# Fitting a nanobody to GABA type A receptor-associated protein

The site studied here on GABA type A receptor-associated protein poses a mixed chemical problem. Its strands and helices present oily side chains among lysines and arginines, so a binder must shield nonpolar surface from water without stranding the charges beside it. Every structure below is a computer model, and every binding effect is predicted from those models rather than measured.

Target sequence: MKFLYKEEHPFEKRRSEGEKIRKKYPDRVPVIVEKAPKARIGDLDKKKYLVPSDLTVGQFYFLIRKRIHLRAEDALFFFVNNVIPPTSATMGQLYQEHHEEDFFLYIAYSDESVYGI

Starting nanobody: EVQLVESGGGLVQAGGFLRLSCELRGSTFSNYVVAWFRQAPGKEREFVAGMVGGTYYTEFVKGRFTISRDNAKSTVYLQMSSLKPEDTAIYFCARDLLAFNPRRPSSYDYWGRGTQVTVSS

The two are predicted to dock like this:
Amino acid sequence: MKFLYKEEHPFEKRRSEGEKIRKKYPDRVPVIVEKAPKARIGDLDKKKYLVPSDLTVGQFYFLIRKRIHLRAEDALFFFVNNVIPPTSATMGQLYQEHHEEDFFLYIAYSDESVYGI
Amino acid sequence: EVQLVESGGGLVQAGGFLRLSCELRGSTFSNYVVAWFRQAPGKEREFVAGMVGGTYYTEFVKGRFTISRDNAKSTVYLQMSSLKPEDTAIYFCARDLLAFNPRRPSSYDYWGRGTQVTVSS
């Protein structure tokens, strides 16, 4: 998956920041959230979040819906490594399984259930 | 709905002390990033102090202000000492569950209405 954050920030800078944040806030995980390509959905004004490890993916859905001002009938899907994560997983579990070498977890969102459509 | 209620502002002479309080009503106070911002007349809102596990301060207040919290009372405090006329402003409490950058106002989704602090020379 492509993320503008990676294009805008060199790997060494991302890795340094992610490592420091993980040491400083061990109960939270650093997460990059971006709109998937071609998605017809509202934008987030911020890409970078520090998310409590014990927050569920389902709870994170609700927080992101609020931030992009989705109506109740609007669809929202998350993608981590091109798959939709289970809503019952914690963000800490998702981070442990899918964080990148820069210590960030990358999540794309879309109005479609398939990434990039 | 979540409400943040600031109190403890007032008029104080230079060199004086104040403690501001921010009560978080309507939700559990456990996992939030909390911060104090201030705004002087004609100026933009600026970061003062924040708490994201640890504490963070703008350079102008380091060593003079202390942020703390009491989870049992759902209250965040800003202890202000050695106050200067330049500290005169409306002080706002803010919070957010997901804030990555505690220094930016746009990182916060809930704000109090503010409490006035006036420091006379």

Numbering runs sequentially along each chain, not by an antibody scheme. At the start, the binder's CDR3 loop dominates the interface. Its L98 pairs backbones with target strand residue L50, F100 sits between that strand and the helix bearing target E17 and I21, and D96 forms a salt bridge with target R67. All replacements are in the binder, and each mutant is compared with the parent sequence, the best design so far.

## Mutant 1: V to W at position 52, L to Y at position 98, F to M at position 100

Problem: Before these replacements go on the order sheet, are they predicted to hurt binding?

Solution: Yes, predicted binding suffers greatly. In the parent, V52 touches target Y25, while L98 and F100 fill neighboring hydrophobic patches. The mutant has no reliable docked structure. Crowding or loss of the ring at 100 could be responsible, but the effects cannot be separated.

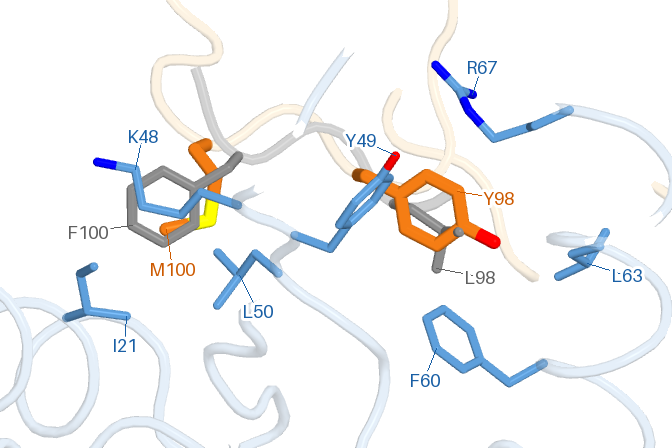
L to Y at position 98 and F to M at position 100, with old side chains gray, new ones orange, and target residues including I21, Y49 and L63 blue. Here and below, any dashes link polar atoms that lie close in one sampled model; the text counts only contacts that most of the models share.

## Mutant 2: V to M at position 52, F to Q at position 100

Problem: Is the target expected to be bound less tightly?

Solution: Yes, far less tightly in the prediction. No dependable complex emerges. Polar glutamine probably substitutes poorly for a ring lying against target I21, P30 and L50, although the CDR2 replacement beside target Y25 is not cleared.

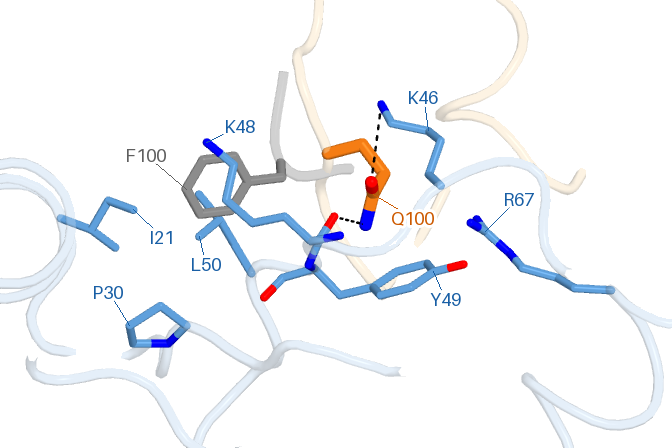
F to Q at position 100, with target I21, P30 and L50.

## Mutant 3: L to A at position 98

Problem: How would this CDR3 replacement change engagement with the target?

Solution: It strengthens predicted engagement. Alanine gives up target F60, L63 and R67 but keeps Y49, V51 and the backbone hydrogen bond with L50. Binder F29 gains contact with target P52 and L55. A smaller side chain may let the loop settle more comfortably. This mutant becomes the parent sequence.

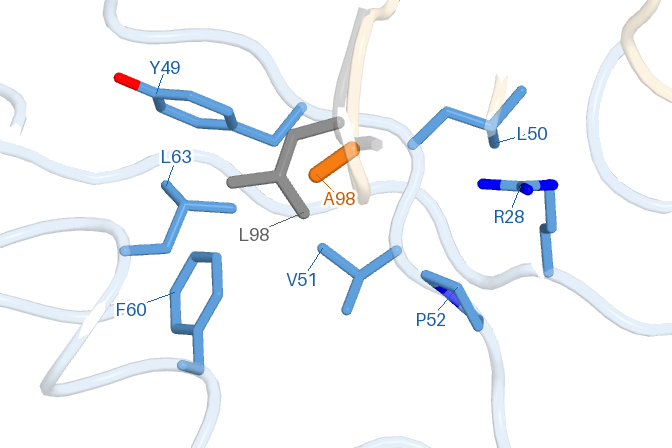
L to A at position 98, with target Y49, L50 and V51.

## Mutant 4: R to N at position 104, S to A at position 106, Y to R at position 108

Problem: Rate these CDR3 replacements: helpful, harmful or neutral?

Solution: Very harmful, as modelled. Binder R104 has no lasting target contact, and S106 and Y108 only graze target K46 and R67, respectively. The contacts do not explain why the mutant lacks a credible binding mode; these residues may support the loop's shape.

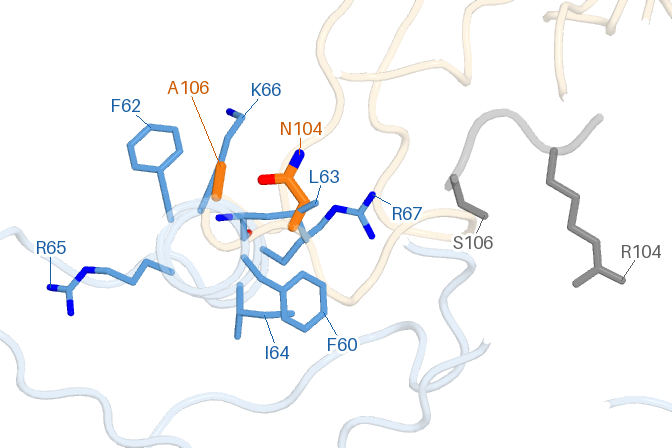
R to N at position 104 and S to A at position 106, overlaid on the parent's pose near target K66 and R67.

## Mutant 5: F to Y at position 29, L to F at position 97, Y to W at position 108

Problem: Are these replacements likely to reinforce the interaction?

Solution: No, it is predicted to be badly undermined. In the parent, F29 of CDR1 rests on target P52, D54 and L55, L97 meets target L63, and Y108 skims target R67. The mutant finds no convincing placement. Each side chain grows, so crowding is plausible.

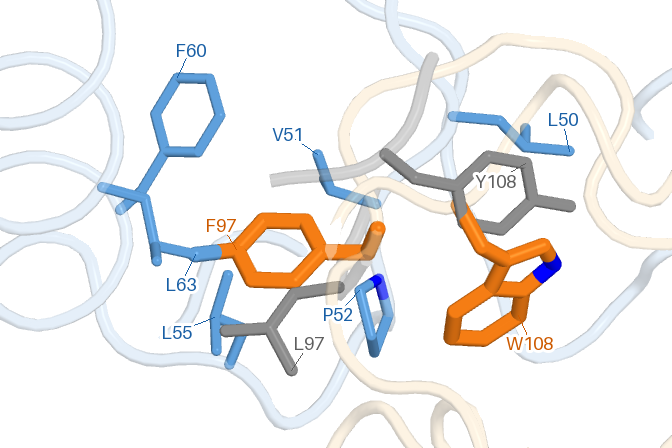
L to F at position 97 and Y to W at position 108, with target P52, L55 and L63.

## Mutant 6: F to W at position 100, S to E at position 107, D to M at position 109

Problem: By your best estimate, do these replacements strengthen, weaken or preserve binding?

Solution: They strengthen it greatly, by the computed estimate. W100 keeps the parent's ring contacts and also reaches target P30 and F104. E107 retains a backbone hydrogen bond to target R67 and adds a salt bridge with K46. M109 lies against target K66 and R67, which aspartate only brushed, although binder F29 leaves target P52. Fuller packing and charge pairing may both contribute. All three replacements enter the parent sequence.

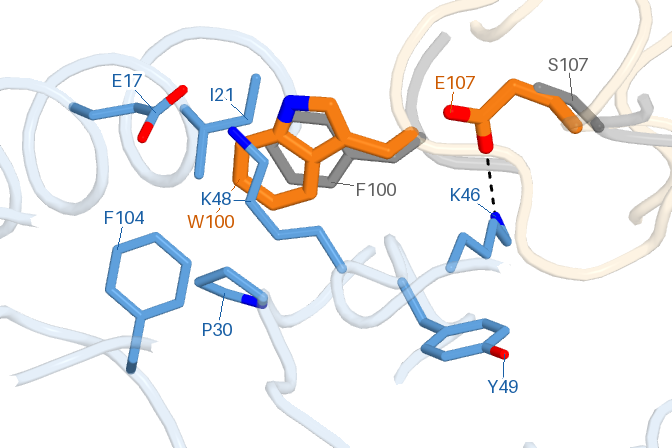
F to W at position 100 and S to E at position 107, with target I21, P30, K46 and F104.

## Mutant 7: L to I at position 97, A to T at position 98

Problem: Would ordering this pair cost any binding?

Solution: No, the prediction is essentially neutral. I97 adds target P52 and T98 adds target F60, with backbone hydrogen bonds intact. These modest branched side chains seem to fit without benefit, so the parent stays.

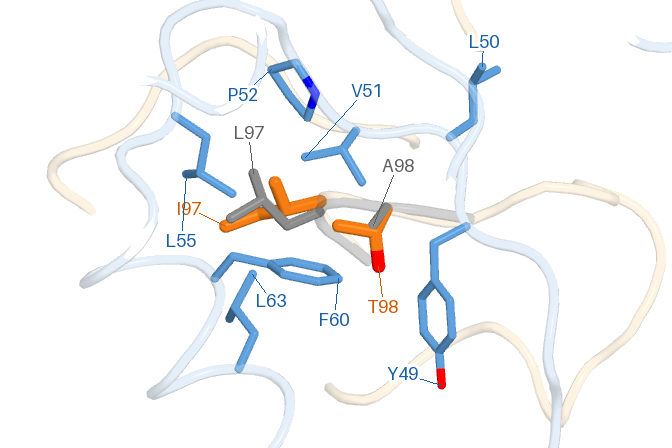
L to I at position 97 and A to T at position 98, with target V51, P52 and F60.

## Mutant 8: L to W at position 97

Problem: Will the target be held less tightly?

Solution: Yes, less tightly in the model. Tryptophan keeps the backbone bond to target R28 and extends beyond L55 and L63 to V51, F60 and I64. Binder N31 also gains a hydrogen bond to target R28. These gains do not explain the decline, though the bulky ring may strain the fit.

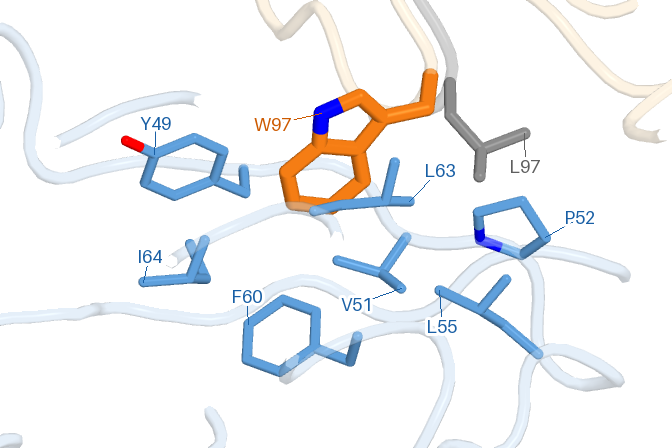
L to W at position 97, with target V51, F60 and I64.

## Mutant 9: A to L at position 98

Problem: What does restoring leucine do to engagement?

Solution: It weakens predicted engagement. Leucine regains target F60 and L63, but its backbone bond to target K46 disappears, as does that of binder E107 to target R67. Together with mutant 3, this suggests that leucine's bulk shifts the loop unfavorably.

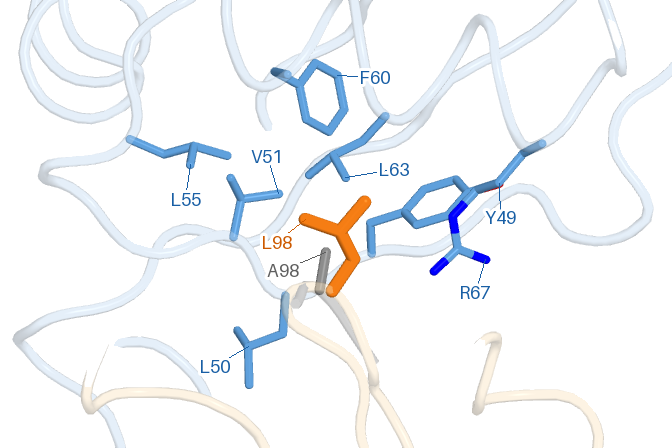
A to L at position 98, with target F60, L63 and R67.

## Mutant 10: A to F at position 99

Problem: Does this CDR3 replacement help, hurt or do neither?

Solution: It is predicted to hurt. Alanine only grazes target K46 and L50, whereas phenylalanine presses on Y25, R28 and L50 and pairs backbones with L50. Binder Y110 gains target K66, but V52 loses target R28 and Y56 loses target K24. The ring may be displacing CDR2.

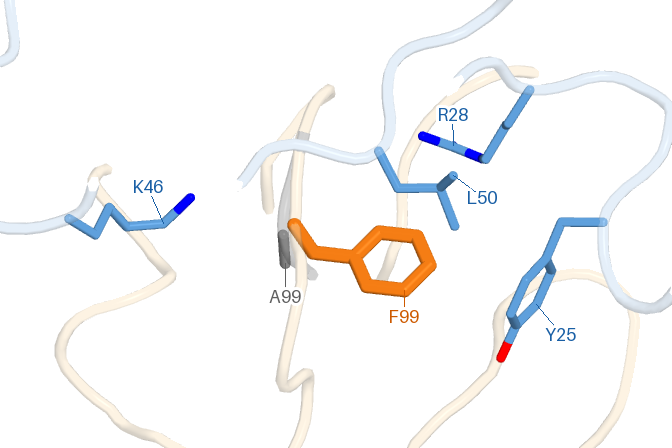
A to F at position 99, with target Y25, R28 and L50.

## Mutant 11: V to N at position 33

Problem: Is this CDR1 replacement likely to reinforce the interaction?

Solution: No, the model leaves it about as is. Asparagine hydrogen-bonds to target R28, which valine hardly reaches. Binder N31 also gains a bond to R28 and F29 gains target P52 and D54, but Y56 loses target K24. The changes may cancel, and the parent stays.

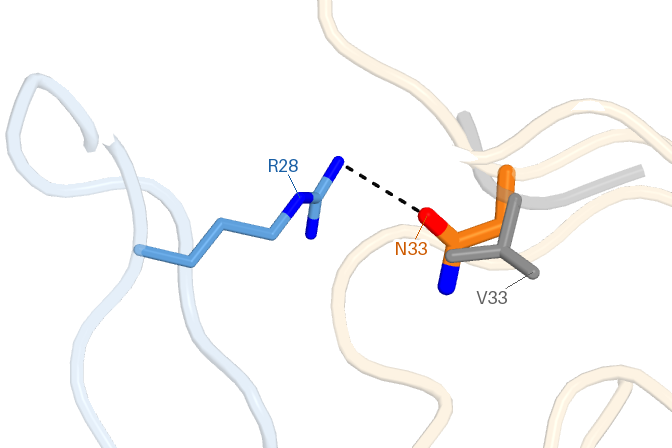
V to N at position 33, with target R28.

## Mutant 12: M to L at position 109

Problem: What is your estimate for binding after this replacement?

Solution: Binding is preserved, by the computed estimate. Both residues lie against target K66 and R67, whose long carbon stems can presumably accept either nonpolar partner. The parent keeps methionine.

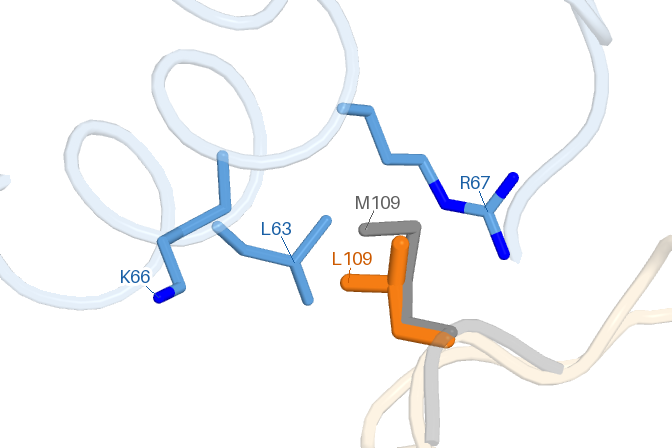
M to L at position 109, with target K66 and R67.

## Mutant 13: A to L at position 99, W to V at position 100, S to Q at position 106

Problem: Before this mutant is ordered, should we expect binding to suffer?

Solution: Yes, severely, according to the prediction. No trustworthy complex forms. Valine probably cannot span the pocket that tryptophan fills from target I21 to F104, but enlarging the lightly engaged binder A99 and S106 may also contribute.

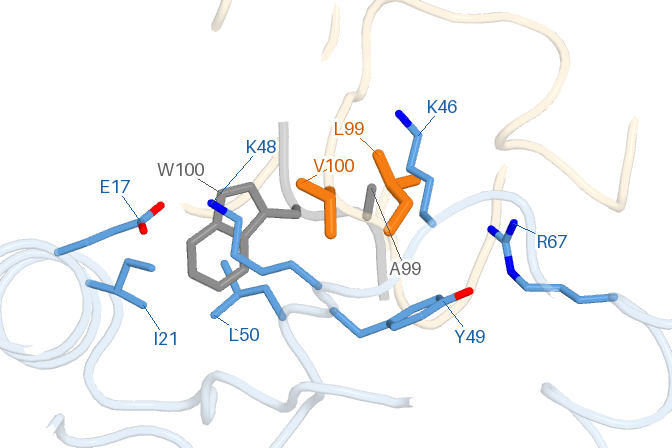
A to L at position 99 and W to V at position 100, with target I21, K48 and L50.

## Mutant 14: A to L at position 98, W to F at position 100

Problem: Will these two reversions loosen the hold on the target?

Solution: Yes, the predicted hold is looser. F100 touches the same target residues as tryptophan. L98 reaches target F60, L63 and R67, and binder E107 again loses its backbone bond to R67. Leucine alone is unfavorable in mutant 9, so phenylalanine need not be at fault.

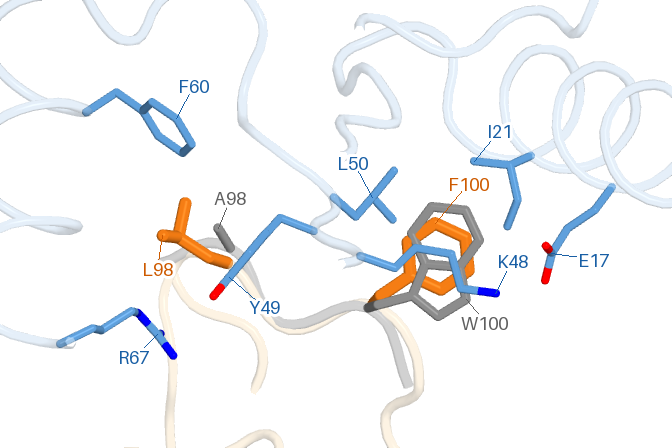
A to L at position 98 and W to F at position 100, with target I21, Y49 and F60.

## Mutant 15: N to G at position 31, A to T at position 98, Y to L at position 110

Problem: How would these replacements alter engagement?

Solution: Predicted engagement is about unchanged. G31 loses target P52 and D54 but keeps its backbone bond to R28. T98 again adds target F60, and L110 gives up a faint touch on target K66. The lost contacts appear dispensable in this combination. The parent stays.

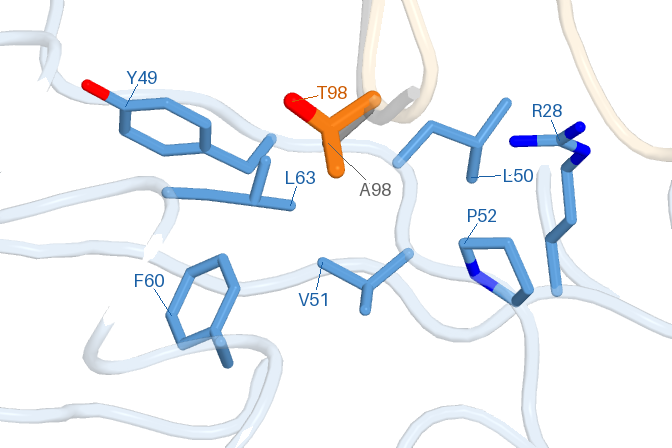
A to T at position 98, with target Y49, V51 and F60.

## Mutant 16: V to S at position 52, E to K at position 107, Y to G at position 108

Problem: How do you rate this set: helpful, harmful or neutral?

Solution: Very harmful in the prediction, which yields no reliable complex. Lysine puts a positive charge where glutamate pairs with target K46, so repulsion is plausible. Serine also shrinks the side chain resting on target Y25 and R28, and glycine may loosen CDR3, so no single cause is established.

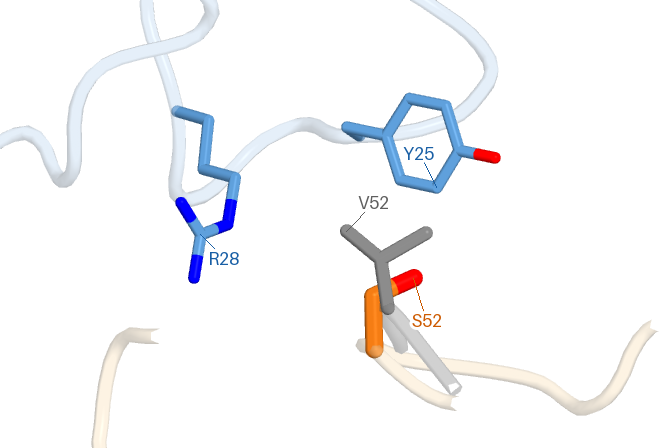
V to S at position 52, overlaid on the parent's pose beside target Y25 and R28.

## Mutant 17: Y to W at position 56, E to Y at position 107

Problem: Is this pair likely to reinforce the interaction?

Solution: No, the model says it is undermined. W56 loses tyrosine's hydrogen bonds to target K24 and Y25. Y107 still touches target K46 but cannot form the salt bridge, and binder R104 now brings a like charge close to that lysine. New hydrogen bonds from binder N31 and S106 apparently fail to compensate.

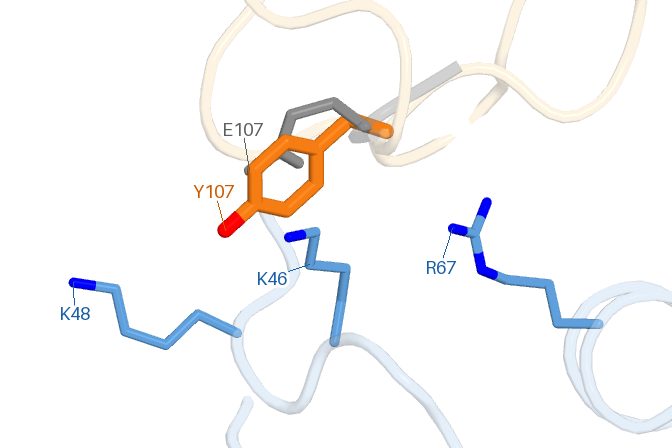
E to Y at position 107, with target K46, K48 and R67.

## Mutant 18: N to R at position 31, S to T at position 106

Problem: Would you estimate stronger, weaker or similar binding?

Solution: Similar, by the computed estimate. R31 trades a hydrogen bond with target D54 for a salt bridge, and T106 gains a backbone bond to target R67. Position 31 loses target P52, and binder Y56 stops resting on target K24. An exposed salt bridge may offer little over contact with water. The parent stays.

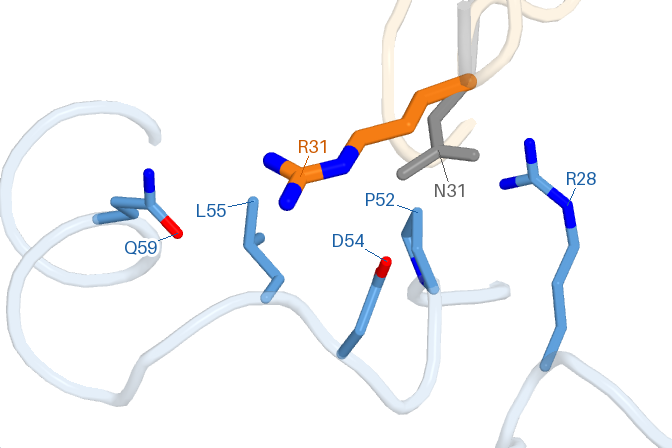
N to R at position 31, with target R28, P52 and D54.

## Mutant 19: V to M at position 52, N to D at position 101

Problem: Before this pair goes on the order sheet, does it hurt binding?

Solution: No, it is predicted to help. M52 keeps target Y25 but loses R28, and neither residue at 101 holds a target contact. Binder Y56 and L97 lose packing against target K24 and L63, respectively. The contacts do not explain the gain, though aspartate might suit the positively charged site from a distance. Both replacements are kept. Methionine's acceptance here points to glutamine as the likelier trouble in mutant 2.

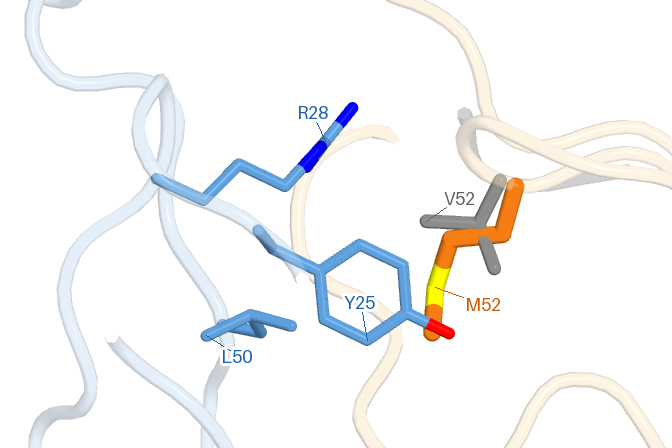
V to M at position 52, with target Y25, R28 and L50.

## The resulting design

Mutant 19 is the best overall, with a confidently modelled interface and far better predicted binding than the start. It carries the replacements from mutants 3, 6 and 19.

Final sequence: EVQLVESGGGLVQAGGFLRLSCELRGSTFSNYVVAWFRQAPGKEREFVAGMMGGTYYTEFVKGRFTISRDNAKSTVYLQMSSLKPEDTAIYFCARDLAAWDPRRPSEYMYWGRGTQVTVSS

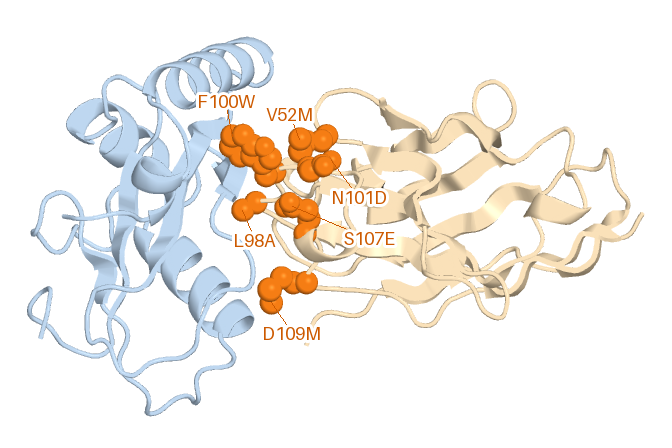
The final complex, with the target pale blue, the binder pale orange, and side chains that differ from the start as orange spheres.

## What this target wants

The predictions favor a CDR3 that pairs backbones with target L50 and places a large aromatic residue, tryptophan or phenylalanine, at binder position 100, among target I21, P30, L50 and F104. Every mutant without a ring there fares far worse, although each has other replacements too.

Small side chains are favored just before it: alanine or perhaps threonine at 98, and alanine at 99. Position 97 suits leucine or isoleucine, with its backbone bonded to target R28. Tryptophan at 97, leucine at 98 and phenylalanine at 99 each add contacts yet weaken predicted binding.

At the basic rim, the models favor glutamate at binder position 107 facing target K46, and methionine or leucine at 109 against target K66 and R67; the salt bridge from binder D96 to R67 is retained but untested. In CDR2, they favor methionine or valine at 52 and tyrosine at 56 beside target Y25, with the methionine's gain shared with aspartate at 101. Removing the acid at 107 or altering several residues between 104 and 108 together looks risky, while extra polar contacts from CDR1 bring no clear predicted gain.